Mutating a minibinder against a DUF2505 protein

The target is a DUF2505 domain-containing protein from Actinomycetes.

Target sequence: MMWGMRFRHELHYDAAPAAVFEMLADAAFREAACAAQDVISAEVTLERDGNGFTLSVDQEQRTDDLPSFARTFAGASTRAIQRETWTDTTGGTLQIDTPGKPSTLKGTITLRPEGSGTVEIVELEIKVKLPLIGGKLEHLLADKVTAGMDAEHGVGVEYLAGR

Starting binder sequence: SGAVEKYYMLMAEFYNHPENLDKIAELLEKLDEDDVIEDLRARGGSDDDIELFKEQIEMVKKKIEESQ

Predicted complex (target, then binder):
Amino acid sequence: MMWGMRFRHELHYDAAPAAVFEMLADAAFREAACAAQDVISAEVTLERDGNGFTLSVDQEQRTDDLPSFARTFAGASTRAIQRETWTDTTGGTLQIDTPGKPSTLKGTITLRPEGSGTVEIVELEIKVKLPLIGGKLEHLLADKVTAGMDAEHGVGVEYLAGR
Amino acid sequence: SGAVEKYYMLMAEFYNHPENLDKIAELLEKLDEDDVIEDLRARGGSDDDIELFKEQIEMVKKKIEESQ
């Protein structure tokens, strides 16, 4: 399919999957992760539900670090709403919406044991609905998502070390 | 600038300033849809690119009509 890019990123933690899950289900962690990402504002809503949780992170993101071709479509800032739904401790769905913009990101988060630690696997399909330049914008979005996840990972390492 | 550039400028205004309906309508009126399709094809645009362009233009037209 011409529209869309497949994205995969792995985050490695030296902690058991149960500890990583509890970190991800902690609103304080999610707030710290947002603070580590250079965003204009963020609002975190997290609700425990059965053996899982739901998360909404409503962010206003800077666009001043984007190349000029991307800034034309992104504007002065971009609102991004990250939603996660976890029905158990092994994984959940992930969606990032950008209201009014031609981009969508959808996929999954999975936690797997890795020795005495955990690998968090994020897989997304990234789509930008713009003829010809959509692919370049998809690649740029993938880079932004990676940077955000790597910032979250840094917070997570400190969180888990301080337990 | 070319026809594709006029289309991109319309869509940029629509995405960034959807409230500026007069400007959006002005940009849409100056756009020749057949010229954009030909320009997209000349730049290697696929049938999917053409359909997306048509869908986007209909979305803009609908927004303008709903505001009247």

All structures and changes in binding described here are computed predictions, not laboratory measurements.

1. What happens when the starting binder receives A12Q+Y15L+D49V? Predicted binding is much weaker. Binder Ala12 originally rests against target Thr72 and Phe73, binder Tyr15 against target Phe73, Lys101 and Pro102, and binder Asp49 hydrogen-bonds to the backbone of target Leu132. The variant cannot be placed reliably, and no single mutation can be blamed. The starting design remains the template, the best design so far, on which each trial builds.

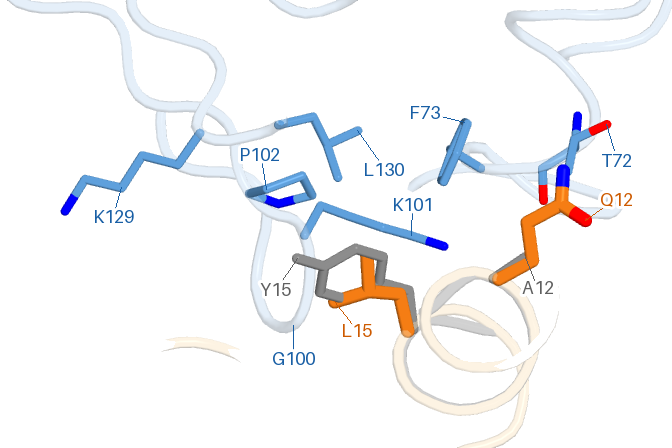
Y15L and A12Q overlaid on the template's pose near target Thr72, Phe73 and Lys101, with old side chains gray, new ones orange and target residues blue. Dashes in these pictures mark polar contacts in a single prediction; a bond that most other predictions lack is treated as absent in the text.

2. How does Y15F+D49P+L52F fare? The predicted effect is strongly negative, with no dependable binding arrangement. Binder Asp49 and Leu52 sit in helix 4, where both touch target Pro131. Proline could distort that helix, although this trial cannot separate the three mutations.

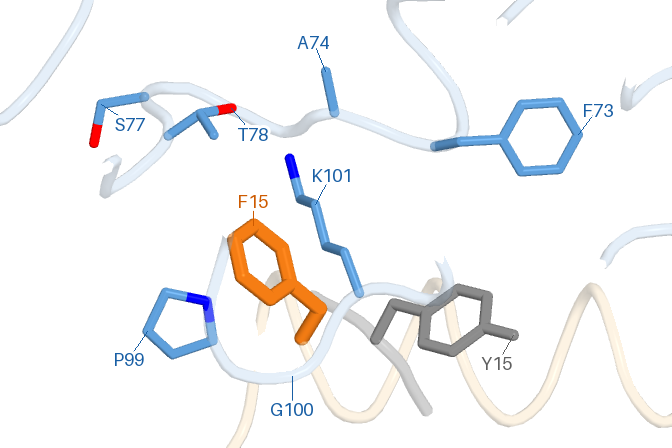
Y15F with target Phe73, Ala74, Gly100 and Lys101.

3. What does L40P do in helix 3? It is predicted to be very harmful. Binder Leu40 lies against target Leu132 in the template, whereas the proline variant finds no convincing fit. Proline lacks both leucine's reach and the backbone NH that helices use for hydrogen bonding, and either could matter.

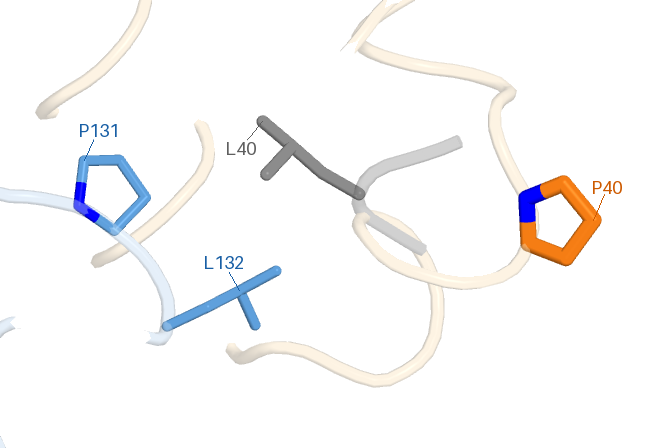
L40P overlaid on the template's pose beside target Pro131 and Leu132.

4. And L40E, at the same position? Predicted binding is far weaker, and the binder's placement is again uncertain. Glutamate suits helices, so helix disruption is unlikely to explain both results. The likelier common cause is the loss of a hydrophobic partner for target Leu132.

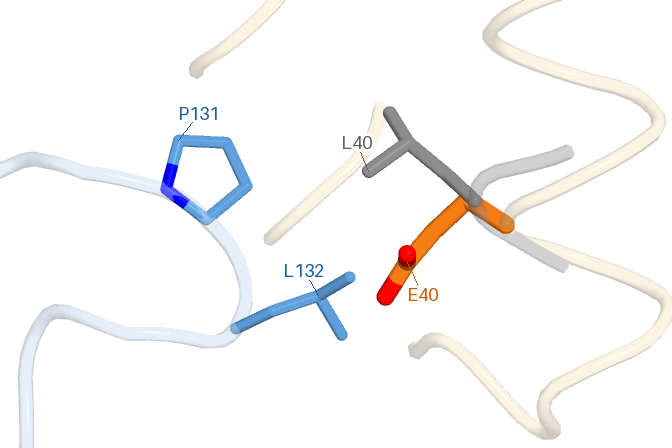
L40E overlaid on the template's pose beside target Pro131 and Leu132.

5. What comes of Y15N+G45Y+L52T? The combination has a large negative predicted effect and yields no trustworthy complex. It shrinks binder Tyr15 and Leu52, the latter a partner of target Trp3, Lys129, Leu130 and Pro131, while enlarging Gly45 in a binder loop. Lost packing and loop strain are both plausible.

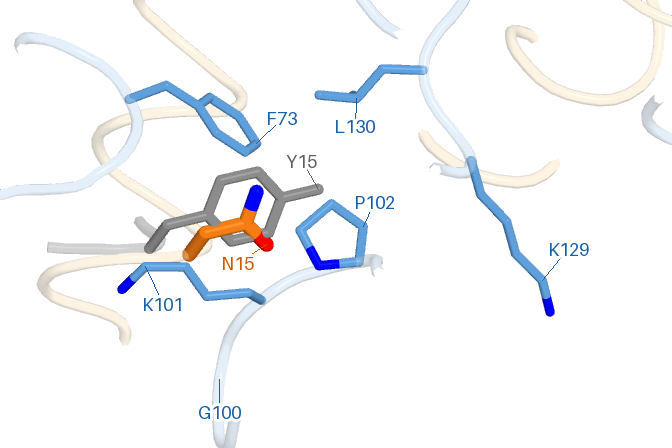
Y15N with target Phe73, Lys101 and Pro102.

6. How does helix 1 take Y8R? The mutation is predicted to be harmful. Binder Tyr8 touches target Phe73 and Ile133 and hydrogen-bonds to the backbone of target Pro131. Arginine keeps only the Phe73 contact, though binder Asp48 newly meets target Met2. A rigid ring tipped with a hydroxyl seems better at bridging these two stretches of the target.

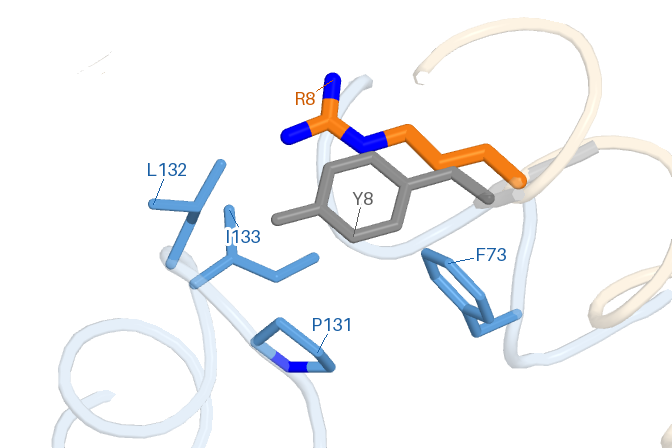
Y8R with target Phe73, Pro131 and Ile133.

7. What is the effect of Y15E? Predicted binding is weaker. Glutamate still reaches target Lys101 and Pro102 and adds Gly100, but loses Phe73. Hydrogen bonds from binder Asn16 to target Gly75 and from binder Asp49 to target Leu132 also disappear. Placing a negative charge near lysine apparently does not make up for the aromatic packing.

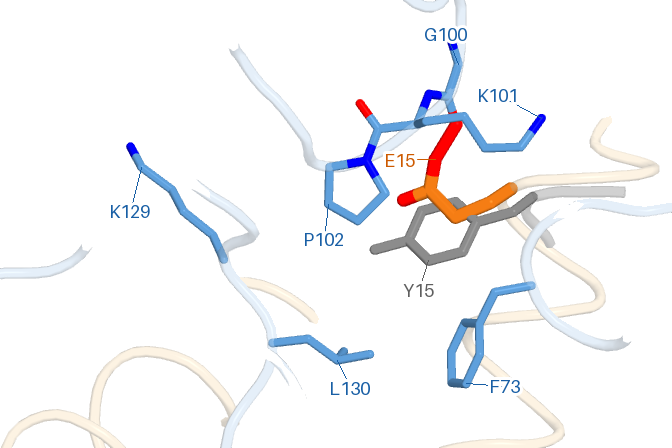
Y15E with target Phe73, Gly100, Lys101 and Pro102.

8. Where does D49I lead? It is predicted to be harmless, leaving binding about the same. Isoleucine gives up the hydrogen bond to the backbone of target Leu132 but nestles against that residue as well as Pro131. Nonpolar contact may offset the lost bond. With no clear gain, the template keeps Asp49.

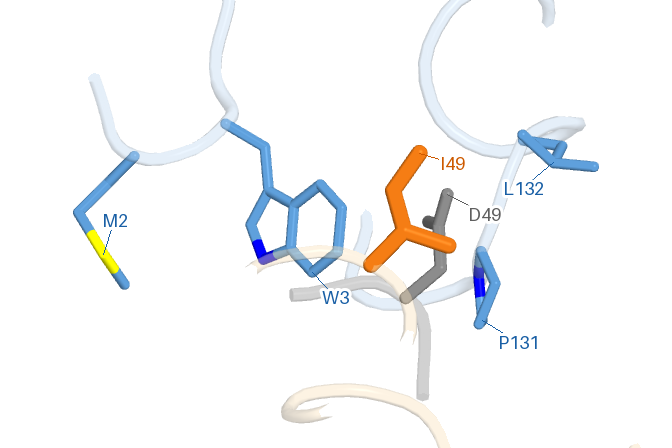
D49I with target Trp3, Pro131 and Leu132.

9. What about M11I+N16L+D48H? The predicted effect is negative. Binder Asn16 hydrogen-bonds to target Lys101 and the backbone of Thr72 and Gly75, while leucine merely brushes this region. Binder His48 only grazes target Trp3, which aspartate rested against, and binder position 11 stays marginal. The missing hydrogen bonds are a reasonable suspect, but their role is not isolated.

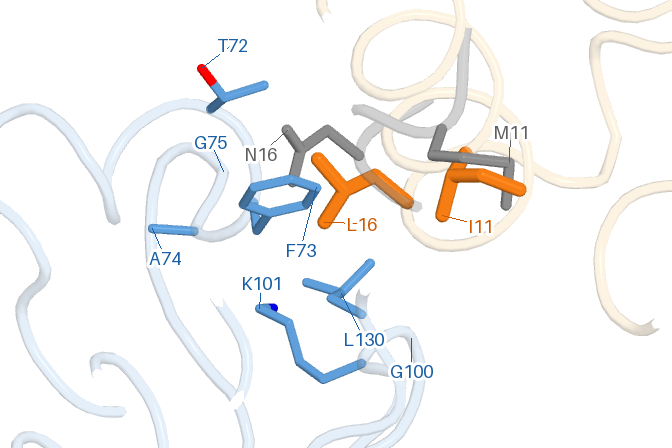
N16L and M11I with target Thr72, Gly75, Lys101 and Leu130.

10. How does the binder respond to M11L+N16W+G45K? Predicted binding becomes much weaker, with no reliable pose to inspect. Binder Met11 and Gly45 make only glancing target contacts in the template. Tryptophan might crowd the polar site of binder Asn16, or the binder's loop might need its glycine.

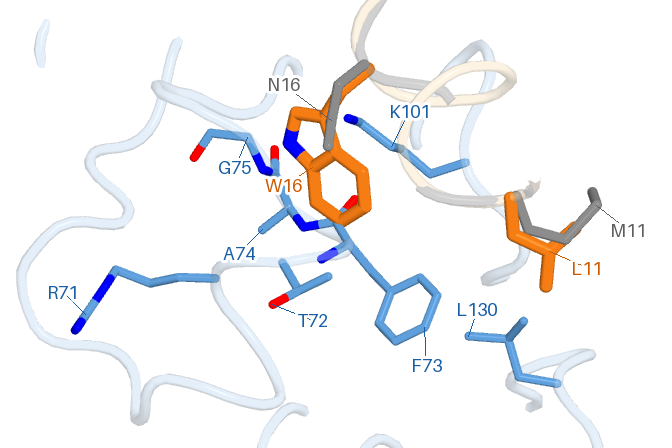
N16W and M11L overlaid on the template's pose near target Thr72, Phe73 and Gly75.

11. What does G45Y do alone? It is predicted to be very harmful, leaving the complex poorly defined. Binder Gly45 only skims target Leu132, so lost contact explains little. Glycine may permit a tight loop conformation, or there may be no room for a ring.

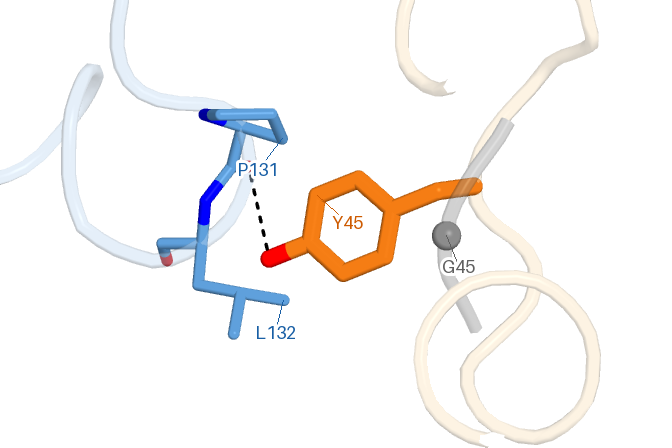
G45Y with target Pro131 and Leu132.

12. What follows from D48E in helix 4? The predicted effect is positive. Binder Asp48 leans on target Trp3, whereas glutamate meets target Met1. The charge is unchanged, so the extra methylene may offer a better reach to the target's N-terminus. D48E joins the template.

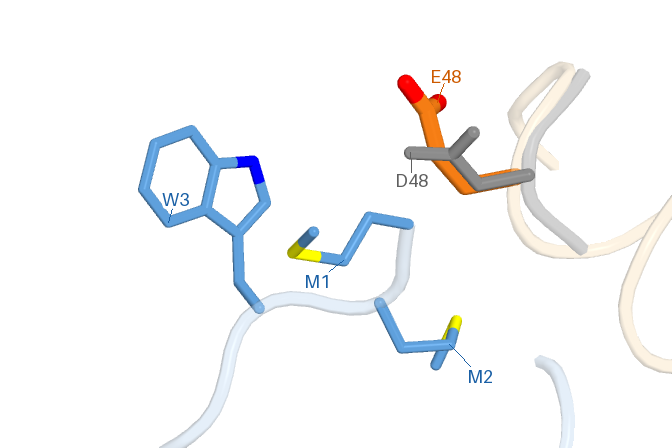
D48E with target Met1, Met2 and Trp3.

13. How does N16Y compare with this template? Predicted binding is far weaker. Tyrosine lies against target Phe73, Ala74 and Lys101 and bonds to the Phe73 backbone, but asparagine's hydrogen bonds are gone. Binder Tyr15 also loses target Phe73, and binder Asp49 its bond to target Leu132. The larger residue appears to gain contacts at the expense of the wider fit.

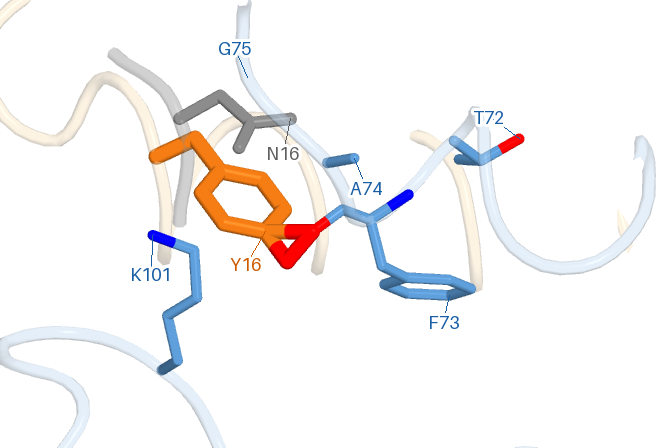
N16Y with target Thr72, Phe73, Gly75 and Lys101.

14. What does Q56F bring to helix 4? Its predicted effect is strongly negative. Binder Gln56 hydrogen-bonds to the backbone of target Lys129, while the phenyl ring cannot and finds no lasting contact. Binder Ala12 also parts from target Thr72 and Phe73, suggesting that glutamine helps hold the whole binder in position.

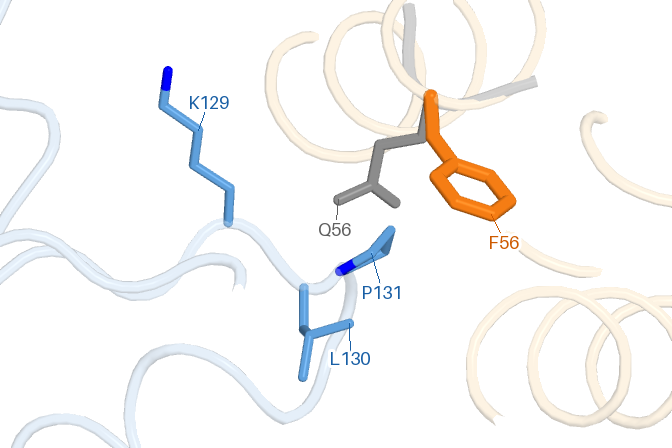
Q56F with target Lys129, Leu130 and Pro131.

15. How does D49T turn out? It is predicted to be harmful. Like isoleucine earlier, threonine touches target Pro131 and Leu132 without the backbone hydrogen bond, so that loss alone is no explanation. Smaller and more polar, it may compensate less well, although the template has also changed. Binder Tyr15 loses target Phe73 here too.

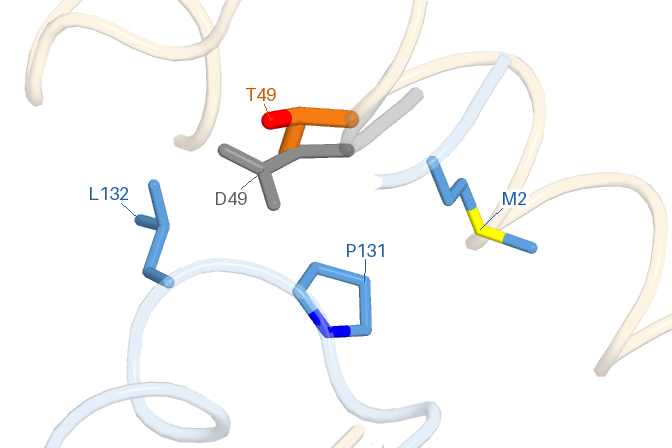
D49T with target Met2, Pro131 and Leu132.

16. What results from Y7F+Y15F+L31V? Predicted binding is much stronger. Binder Phe7 keeps its contact with target Pro131, and binder Phe15 retains target Phe73, Lys101 and Pro102 while adding Leu130. Position 31, in a binder loop, has no steady target contact before or after. Binder Leu40 and Asp49 gain packing against target Pro131 and Leu132, respectively. Shedding hydroxyls may suit these largely nonpolar surfaces, but no mutation can be credited alone. All three enter the template.

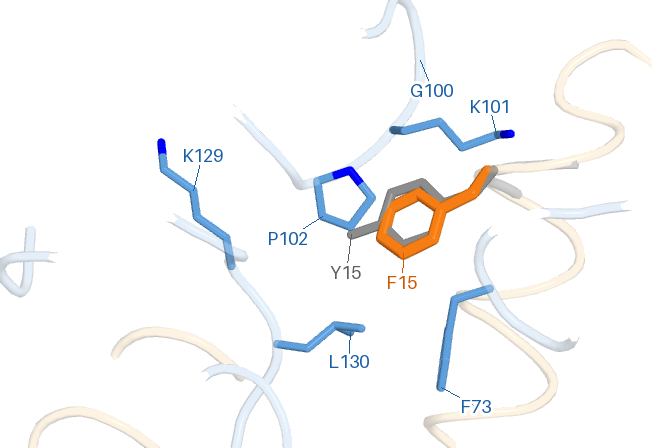
Y15F with target Phe73, Lys101, Pro102 and Leu130.

17. What happens with N16M+L52W+Q56F? The set is predicted to be very harmful, and no credible pose emerges. It removes the amides of binder Asn16 and Gln56, which bond to the target's backbone, and enlarges binder Leu52 beside target Lys129, Leu130 and Pro131. Q56F was very damaging alone and might suffice here. The template stands.

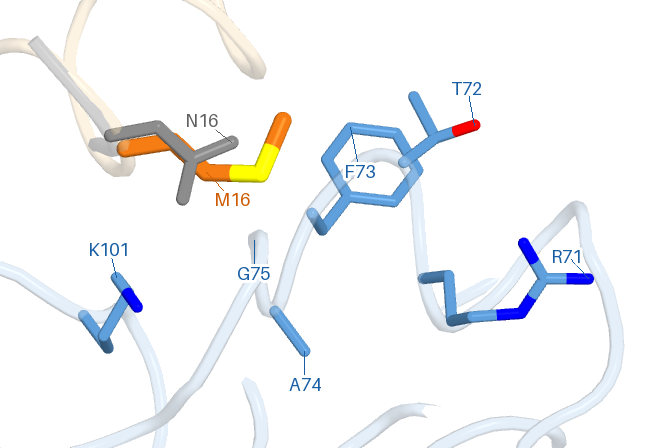
N16M overlaid on the template's pose near target Thr72, Phe73 and Gly75.

The best design overall carries Y7F+Y15F+L31V+D48E. Its interface is modelled with confidence, and its predicted binding is much stronger than that of the starting design.

Final binder sequence: SGAVEKFYMLMAEFFNHPENLDKIAELLEKVDEDDVIEDLRARGGSDEDIELFKEQIEMVKKKIEESQ

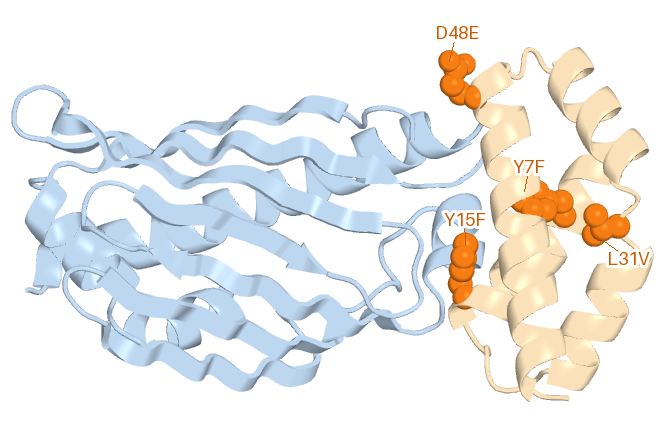
The final complex, with the target pale blue, the binder pale orange and side chains that differ from the start as orange spheres.

Against this target, the predictions favor nonpolar packing around target Phe73 and the stretch from Leu130 to Ile133. Binder helix 1 supplies aromatic rings at Phe7, Tyr8 and Phe15, alongside the small Ala12. Binder Leu40 and Leu52 cover the target's Pro131 loop, with binder Arg43 also touching target Leu132.

They also favor hydrogen bonds to the target's backbone from binder Tyr8, Asn16 and Gln56. Binder position 49 accepts aspartate or isoleucine, with threonine less favorable, and position 48 prefers glutamate to aspartate near the target's N-terminus. In the binder, the predictions argue against arginine at 8, glutamate at 15 or 40, proline at 40, and bulky rings in place of Asn16, Gly45 or Gln56.